A binder for this site on the DUF4219 domain-containing protein of Paspalum notatum var. saurae has to meet a chemically mixed, mostly helical surface. Leucine, valine and aromatic side chains lie among asparagines, glutamines and a stretch of loop. The problem is to bury the nonpolar parts without stranding polar groups that give up their water.

Target sequence: MSTDRAPFFDGKGFPRWKVLMEAHLQAWGLDVWRVTKEGTRSNSARERQFDAIAKSTLLSSLRDDVFNRVFASPNAHELWKQIVENHEGSVDVANQKYHVLADELTSFKQFANESAHDMFSRLNTLVNEINNLGLKQVKMER

Starting design, a 64-residue minibinder: MSSSSSSRARRERRQDAEVRFALRLFKREVRYILRNSPSGSDIARLIRRAFDFFKDVFDAIMAQ

Computed backbone of the complex, before any changes:
């Protein structure tokens, strides 16, 4: 059973769009999301249909410039991977941002004339940024 | 111990010193986590737990 409307990517707010599109494809069915996330498992008519649903949904949900960069992808898995890679940082960029945030955290100091409460607020923001980075697969190189 | 506005200033200096010490302990724990954790998801989870403990200590200090 399909949902009535897939989330449209207008070039802004990619992380929110990604979460909504993942949920949309899962609502289609776990096999539709599976072929998007992992690829088809065989060349059966069934697997091709799951792929076609996912690919059609993704292609119809992209602003023209994003569409034009990815439309030649051979299947939904490669299409999804290209959309994600084009709008998330690479592993090297994510590792660099993580190193910057980790350095800021370990060297963190109260500023001159800063209240303890304002210092706490800055620290809380920094910890939230580290948590929001999504560090599941990134490991500190030390 | 003074009962005037100098008492409030003394309390604030004590609170600041206690917060700086708690912060040093938190940063030490973060360095340990960064050096010894096998994955990014473990690192983020452990930093959040360390920060939650620091927050509890901070709140207790500021309630004095």
């Amino acid at each position: 059973m399909s949902t009535d409307r897939a989330p449209f990517f207008d070039g802004k707010g990619f992380p929110r769009w990604k979460v909504l599109m993942e949920a949309h494809l899962q609502a289609w069915g776990l096999d539709v999301w599976r072929v998007t996330k992992e690829g088809t498992r065989s060349n059966s008519a069934r697997e091709r249909q799951f792929d076609a649903i996912a690919k059609s949904t993704l292609l119809s949900s992209l602003r023209d410039d994003v569409f034009n960069r990815v439309f030649a992808s051979p299947n939904a898995h490669e299409l999804w991977k290209q959309i994600v890679e084009n709008h998330e940082g690479s592993v090297d960029v994510a590792n660099q941002k993580y190193h910057v945030l980790a350095d800021e955290l370990t060297s963190f100091k109260q500023f001159a004339n800063e209240s303890a409460h304002d210092m706490f607020s800055r620290l809380n923001t920094l910890v939230n940024e580290i948590n929001n980075l999504g560090l599941k697969q990134v490991k500190m190189e030390r | 111990m003074s009962s005037s506005s100098s008492s409030r200033a003394r309390r604030e200096r004590r609170q600041d010193a206690e917060v700086r010490f708690a912060l040093r302990l938190f940063k030490r724990e973060v360095r340990y986590i960064l050096r010894n954790s096998p994955s990014g998801s473990d690192i983020a989870r452990l930093i959040r737990r360390a920060f939650d403990f620091f927050k509890d200590v901070f709140d207790a200090i500021m309630a004095q």

All structures and binding effects described here are computed predictions, and none is a measurement. The binder faces the site with two helices. Its residues run from 1 to 64, and every residue named from 95 upward is the target's. Each trial edits the reference, meaning the best design so far, and is compared with it.

Trial 1 is V19I+F54H. In the starting design, V19 on helix 1 grazes target M119, and F54 on helix 2 rests against F120 and L123. The pair is a large predicted loss for binding. I19 reaches A116 and M119, and binder A44 meets I130, but H54 keeps no steady contact. A polar ring probably suits this oily patch poorly, although the two edits are not separated.

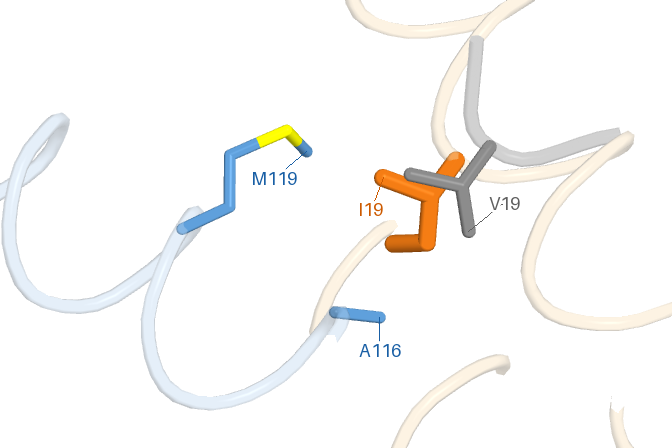
V19I beside target A116 and M119, with the old side chain gray, the new one orange and target residues blue. Only one of the repeated predictions is pictured each time, with dashes for its possible hydrogen bonds; the description keeps to bonds found in a majority of the models.

Trial 2 is R48Q, on helix 2, where the arginine lies against target N131. With R48Q present, the binder's grip is predicted to stay about the same. Q48 keeps the contact and adds a hydrogen bond to N131, while binder F58 and M62 pick up H117. An amide pairing that water could also satisfy may bring little net benefit. The starting design remains the reference.

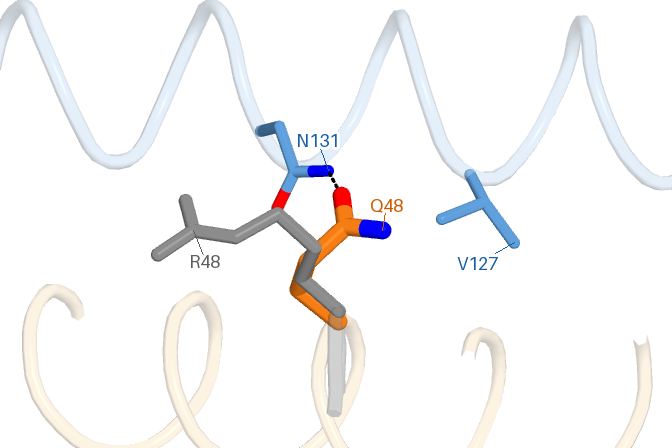
R48Q with target V127 and N131.

Trial 3, R48M, replaces the same arginine next to N131. All told, the variant is modelled to bind the target much as the reference does. M48 lies against N131, and F58 and M62 again reach H117. Since methionine has no charge and donates no hydrogen bond, neither property appears necessary here.

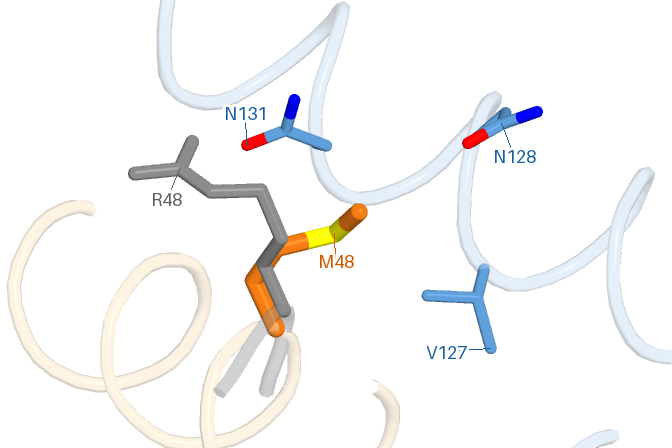
R48M with target V127, N128 and N131.

Trial 4 is K27R+F51S. K27 on helix 1 touches target T106 and F108 and hydrogen-bonds to the F108 backbone, while F51 on helix 2 spans F120, L123, N124 and V127. From the prediction, it seems that this variant binds less strongly than the reference. R27 preserves the lysine's contacts and adds S107. S51 only brushes the surface the ring covered, and binder M62 loses A116. Fresh contacts from A44 and R48 do not compensate. Loss of the ring is the likelier cause, but the pairing leaves that unproven.

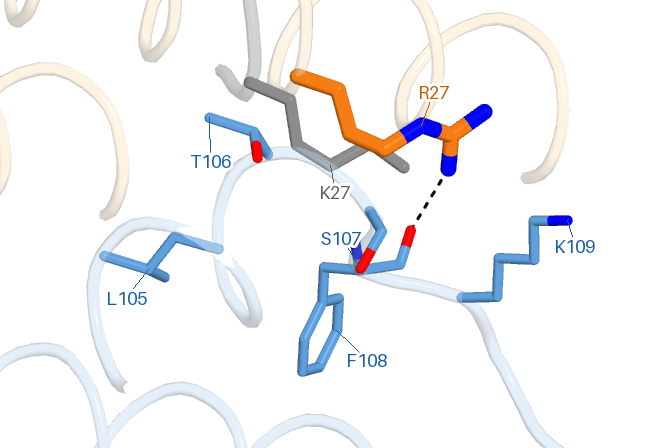
K27R with target L105 through K109.

Trial 5 is K27F+P38F. K27 supplies the hydrogen bond to the target's F108 backbone, and P38, in a binder loop, has no steady target contact. In the model, the combination is a large loss for binding. F27 lies against L105 and F108 but cannot donate that bond, and binder R31 no longer rests on T106. F38 finds no partner. The missing donor may be responsible, though removing a loop proline could also disturb the binder.

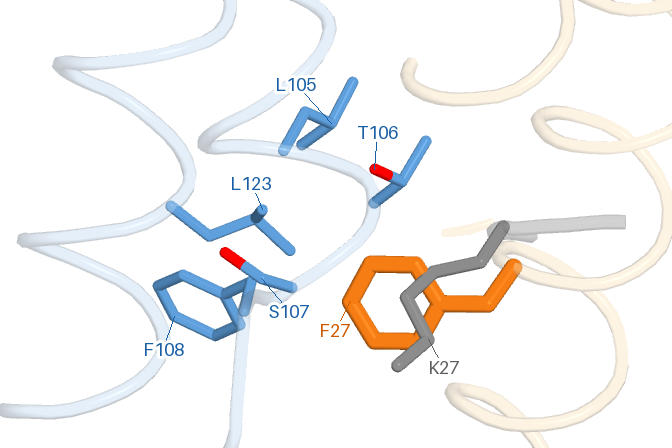
K27F with target L105 through F108 and L123.

Trial 6 is G40N+F58W, both on helix 2. G40 makes no lasting contact, and F58 sits on target A116 and F120. With both edits present, the binder's hold is expected to loosen. Yet N40 hydrogen-bonds to N95 and Q137, its backbone bonds to Y98, and W58 adds H117 to the old ring's partners. These contacts do not explain the decline, and neither edit can be singled out.

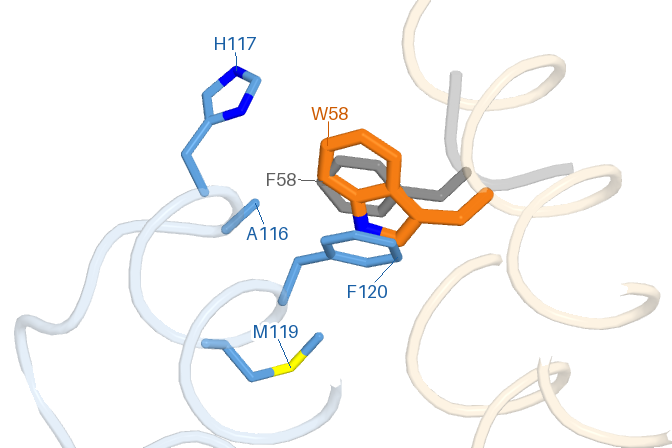
F58W with target A116, H117, M119 and F120.

Trial 7 is L34P+K55R. L34 on helix 1 touches target A102, and K55 on helix 2 lies along F120. Overall, the variant is predicted to bind about as well as the reference. P34 leaves A102, while R55 stays on F120. Nearby, binder R35 forms a salt bridge with D103 and a backbone hydrogen bond to H99, and V30 reaches T106, as R31 and I43 lose packing contacts. Proline usually strains a helix, so this rearrangement may offset a cost.

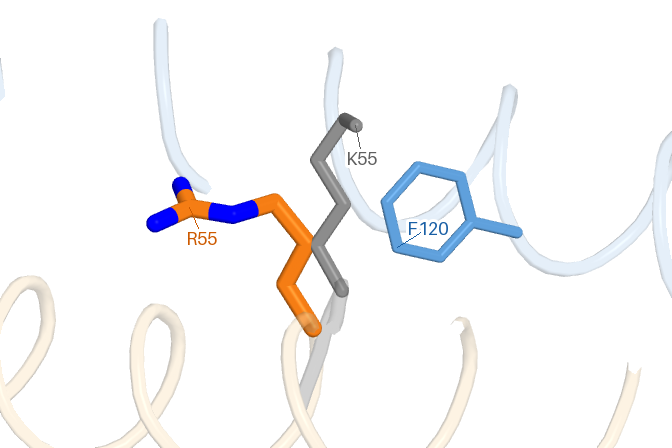
K55R with target F120.

Trial 8 is F26H, on helix 1, where the phenyl ring lies against target L105 and L123. The variant appears, by computation, to bind less strongly than the reference. H26 only skims those leucines, binder I43 loses Y98, and a new hydrogen bond from D16 to Q110 does not make up the difference. This single edit suggests that the leucines need a nonpolar partner, which a smaller, polar ring cannot replace.

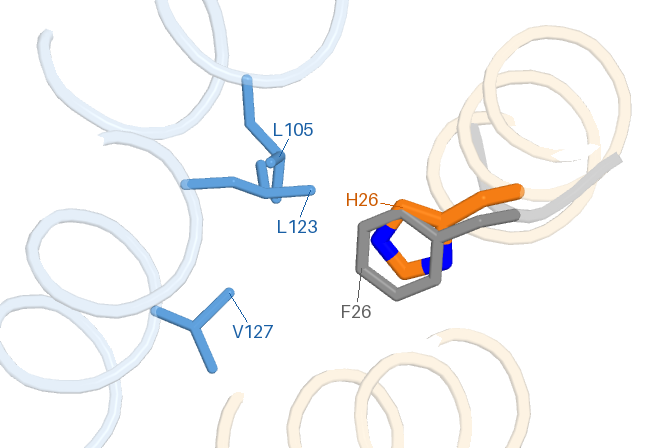
F26H with target L105, L123 and V127.

Trial 9 is I43A, on helix 2, where isoleucine presses against target Y98. I43A is a predicted gain for binding and becomes the reference. A43 hardly reaches Y98, and binder F58 and M62 now contact H117. Those H117 contacts also appear in neutral trials, so they are not a sufficient explanation. Alanine favors a helix more than branched isoleucine does, and its small size may let the helix settle more easily beside the tyrosine.

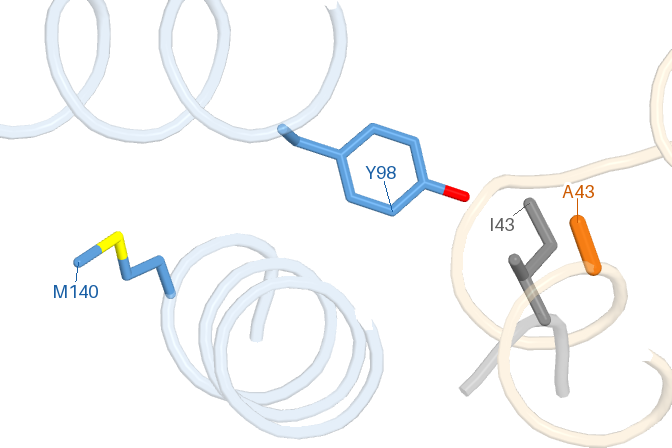
I43A with target Y98 and M140.

Trial 10 is K27W, made on the I43A reference, in which K27 touches target F108 and bonds to its backbone. Provided K27W is present, the binder's modelled hold loosens sharply. No reliable bound arrangement emerges, so the tryptophan's contacts cannot be read. Together with the K27F and K27R variants, this suggests that the target loop suits a slender, flexible hydrogen-bond donor better than a bulky ring.

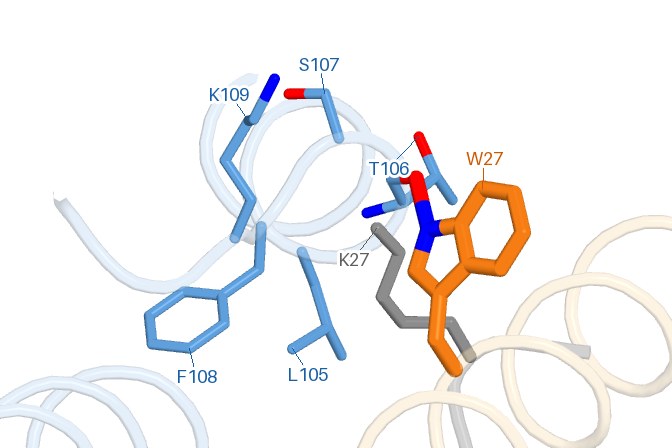
K27W with target L105 through K109.

Trial 11 is K55E, replacing the lysine that lies along target F120. All told, the variant is computed to bind far more weakly. E55 has no stable contact, and the binder shifts on the target. Lysine and arginine both offer a long chain and a positive charge to the aromatic ring. Glutamate is shorter and negative, and either difference could matter.

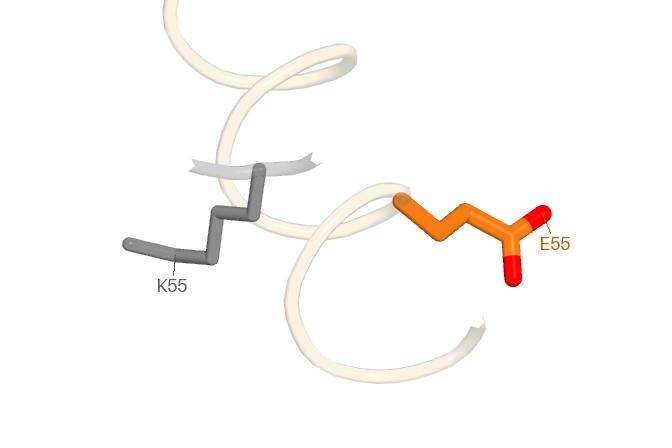
K55E, with the old binder overlaid on the new pose and no target residue near enough to draw.

Trial 12 is R48K, at the arginine that still rests on target N131. It seems from the model that this variant binds about as strongly as the reference. K48 makes only glancing contact with V127, N128 and N131. With glutamine and methionine also neutral, the position looks tolerant. The I43A design stays the reference.

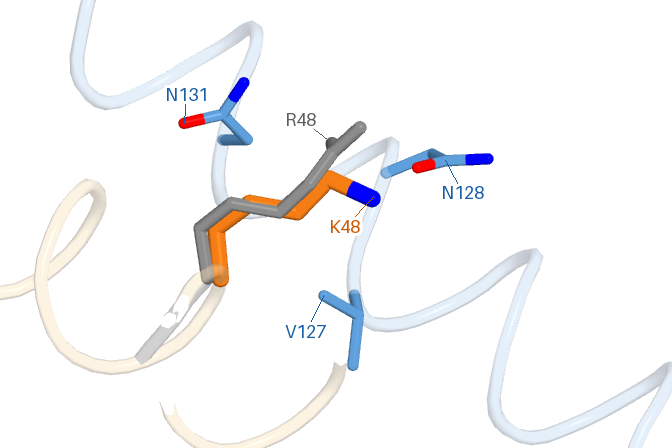
R48K with target V127, N128 and N131.

Trial 13 is V19L+L23Q, both on helix 1. V19 brushes target M119, and L23 sits against F108. The pair is a computed loss for binding. L19 just reaches A116, while Q23 contacts M119 in place of F108. Binder F58 gains M119 and M62 loses H117. Taking a nonpolar partner away from F108 is a plausible cause, though V19L may contribute.

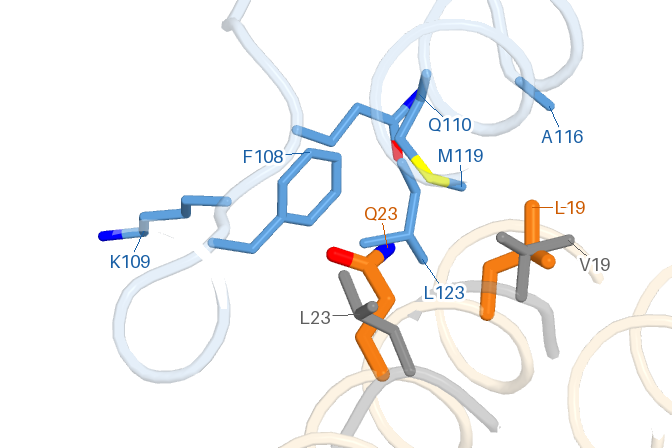
V19L+L23Q with target F108, K109, Q110, A116, M119 and L123.

Trial 14 is F51V+F58I. F51 covers target F120, L123, N124 and V127, and F58 covers A116, H117 and F120. With these edits in place, the binder's hold is predicted to loosen greatly. V51 retains only F120 and V127, I58 merely grazes A116 and M119, and binder M62 loses H117. Small additions elsewhere do not compensate. Both replacements are hydrophobic, so reach and shape probably matter too, although the loss cannot be divided between them.

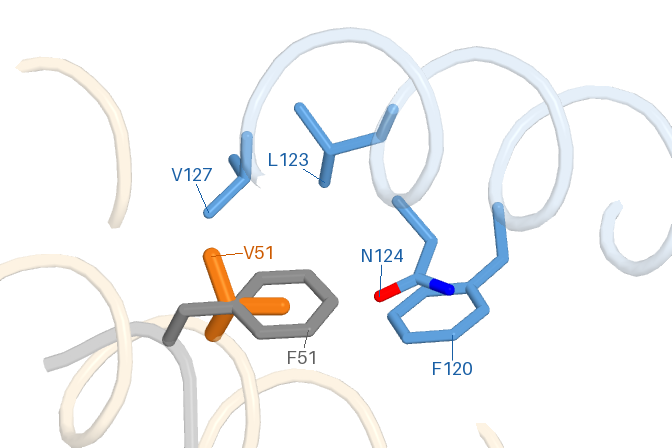
F51V with target F120, L123, N124 and V127.

Trial 15 is F54S, removing the ring that rests on target F120 and L123. On balance, the variant is expected to bind more weakly. S54 is barely in reach of F120. Binder K55 loses F120 and M62 loses A116, while V19, L23 and I47 find other contacts. This edit stands alone and agrees with the F54H variant, suggesting that the patch needs a large nonpolar side chain that also helps seat its neighbors.

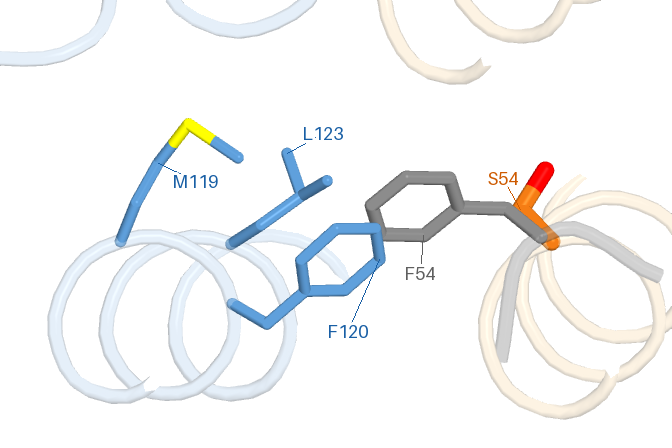
F54S with target M119, F120 and L123.

Trial 16 is L34D, at the leucine touching target A102. The prediction suggests that this variant binds about as strongly as the reference. D34 hydrogen-bonds to Y98 but sits near the like charge of D103, while binder V30 gains T106 and A43 gains Y98. These effects may cancel. Alongside the proline variant, the result implies that the leucine's contact with A102 is dispensable.

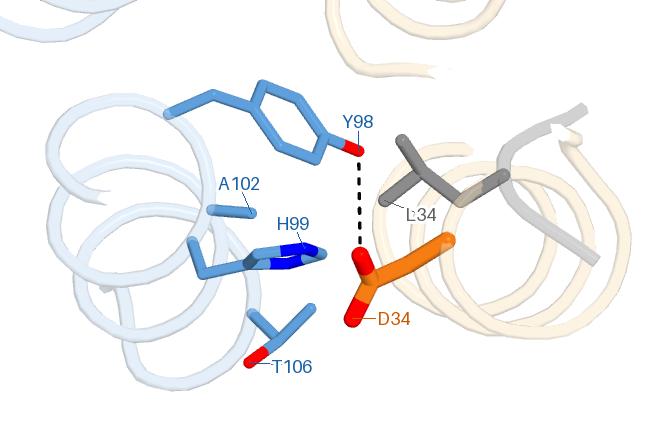
L34D with target Y98, H99, A102 and T106.

Trial 17 is I47D+M62A, both on helix 2. I47 meets target L105, and M62 meets A116 and H117. Together they are a large predicted loss for binding. The model finds no dependable placement for the binder, so new contacts are unknown. Burying a carboxylate against leucine would be costly, but shortening the methionine may also hurt.

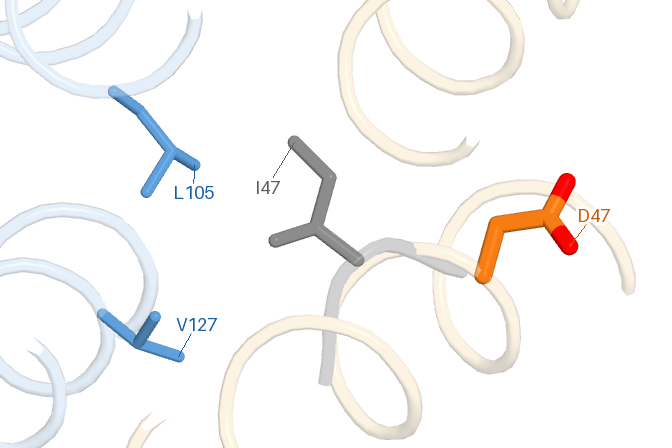
I47D with target L105 and V127, the variant overlaid on the earlier design's pose.

Trial 18 is G40I+R48K. In the reference, G40 makes faint contact with target Y98, and R48 rests on N131. Provided both edits are present, the binder's hold is predicted to tighten, and both are carried forward. I40 fits against N95, Y98 and Q137, K48 stays on N131, and binder A44 gains I130. R48K alone is neutral on this same reference, so G40I probably supplies the gain by covering surface that glycine leaves open. Asparagine also reaches this patch in trial 6, but F58W obscures its effect there.

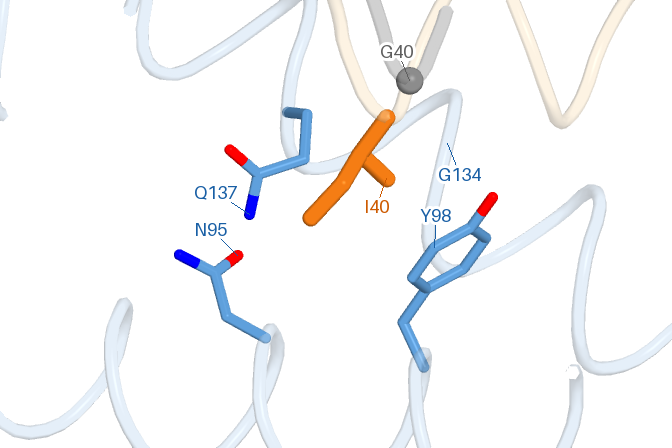
G40I with target N95, Y98, G134 and Q137.

The best design overall is the start with G40I+I43A+R48K. Its complex is modelled with confidence, and it is predicted to bind more strongly than the starting design.

Final sequence: MSSSSSSRARRERRQDAEVRFALRLFKREVRYILRNSPSISDAARLIKRAFDFFKDVFDAIMAQ

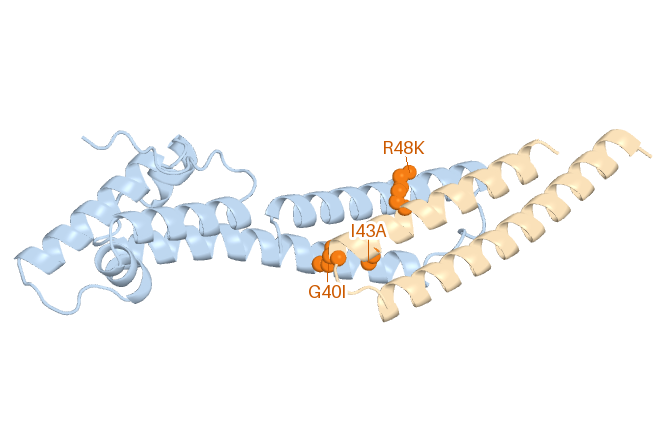
The final complex, with the target pale blue, the binder pale orange and the side chains that differ from the start as orange spheres.

For this target, the predictions favor a broad nonpolar face over L105, F120 and L123. Binder F26 and F54 have the clearest support, since each is tested alone. F51, F58, I47, L23 and M62 also line the interface and are best kept, although their evidence comes from paired edits. Beside that face, the predictions favor a flexible donor such as lysine at 27 for the target's F108 backbone, and lysine or arginine at 55 along F120. Near target Y98, they favor a small residue at 43 combined with isoleucine at 40. Positions 34 and 48 accept varied chemistry.

The predictions argue against shrinking the phenylalanines or making them polar, putting a bulky ring at 27, and placing an acid at 55 or probably at 47. Extra hydrogen bonds at the margins bring no evident gain in these trials, so the nonpolar face is the part to preserve first.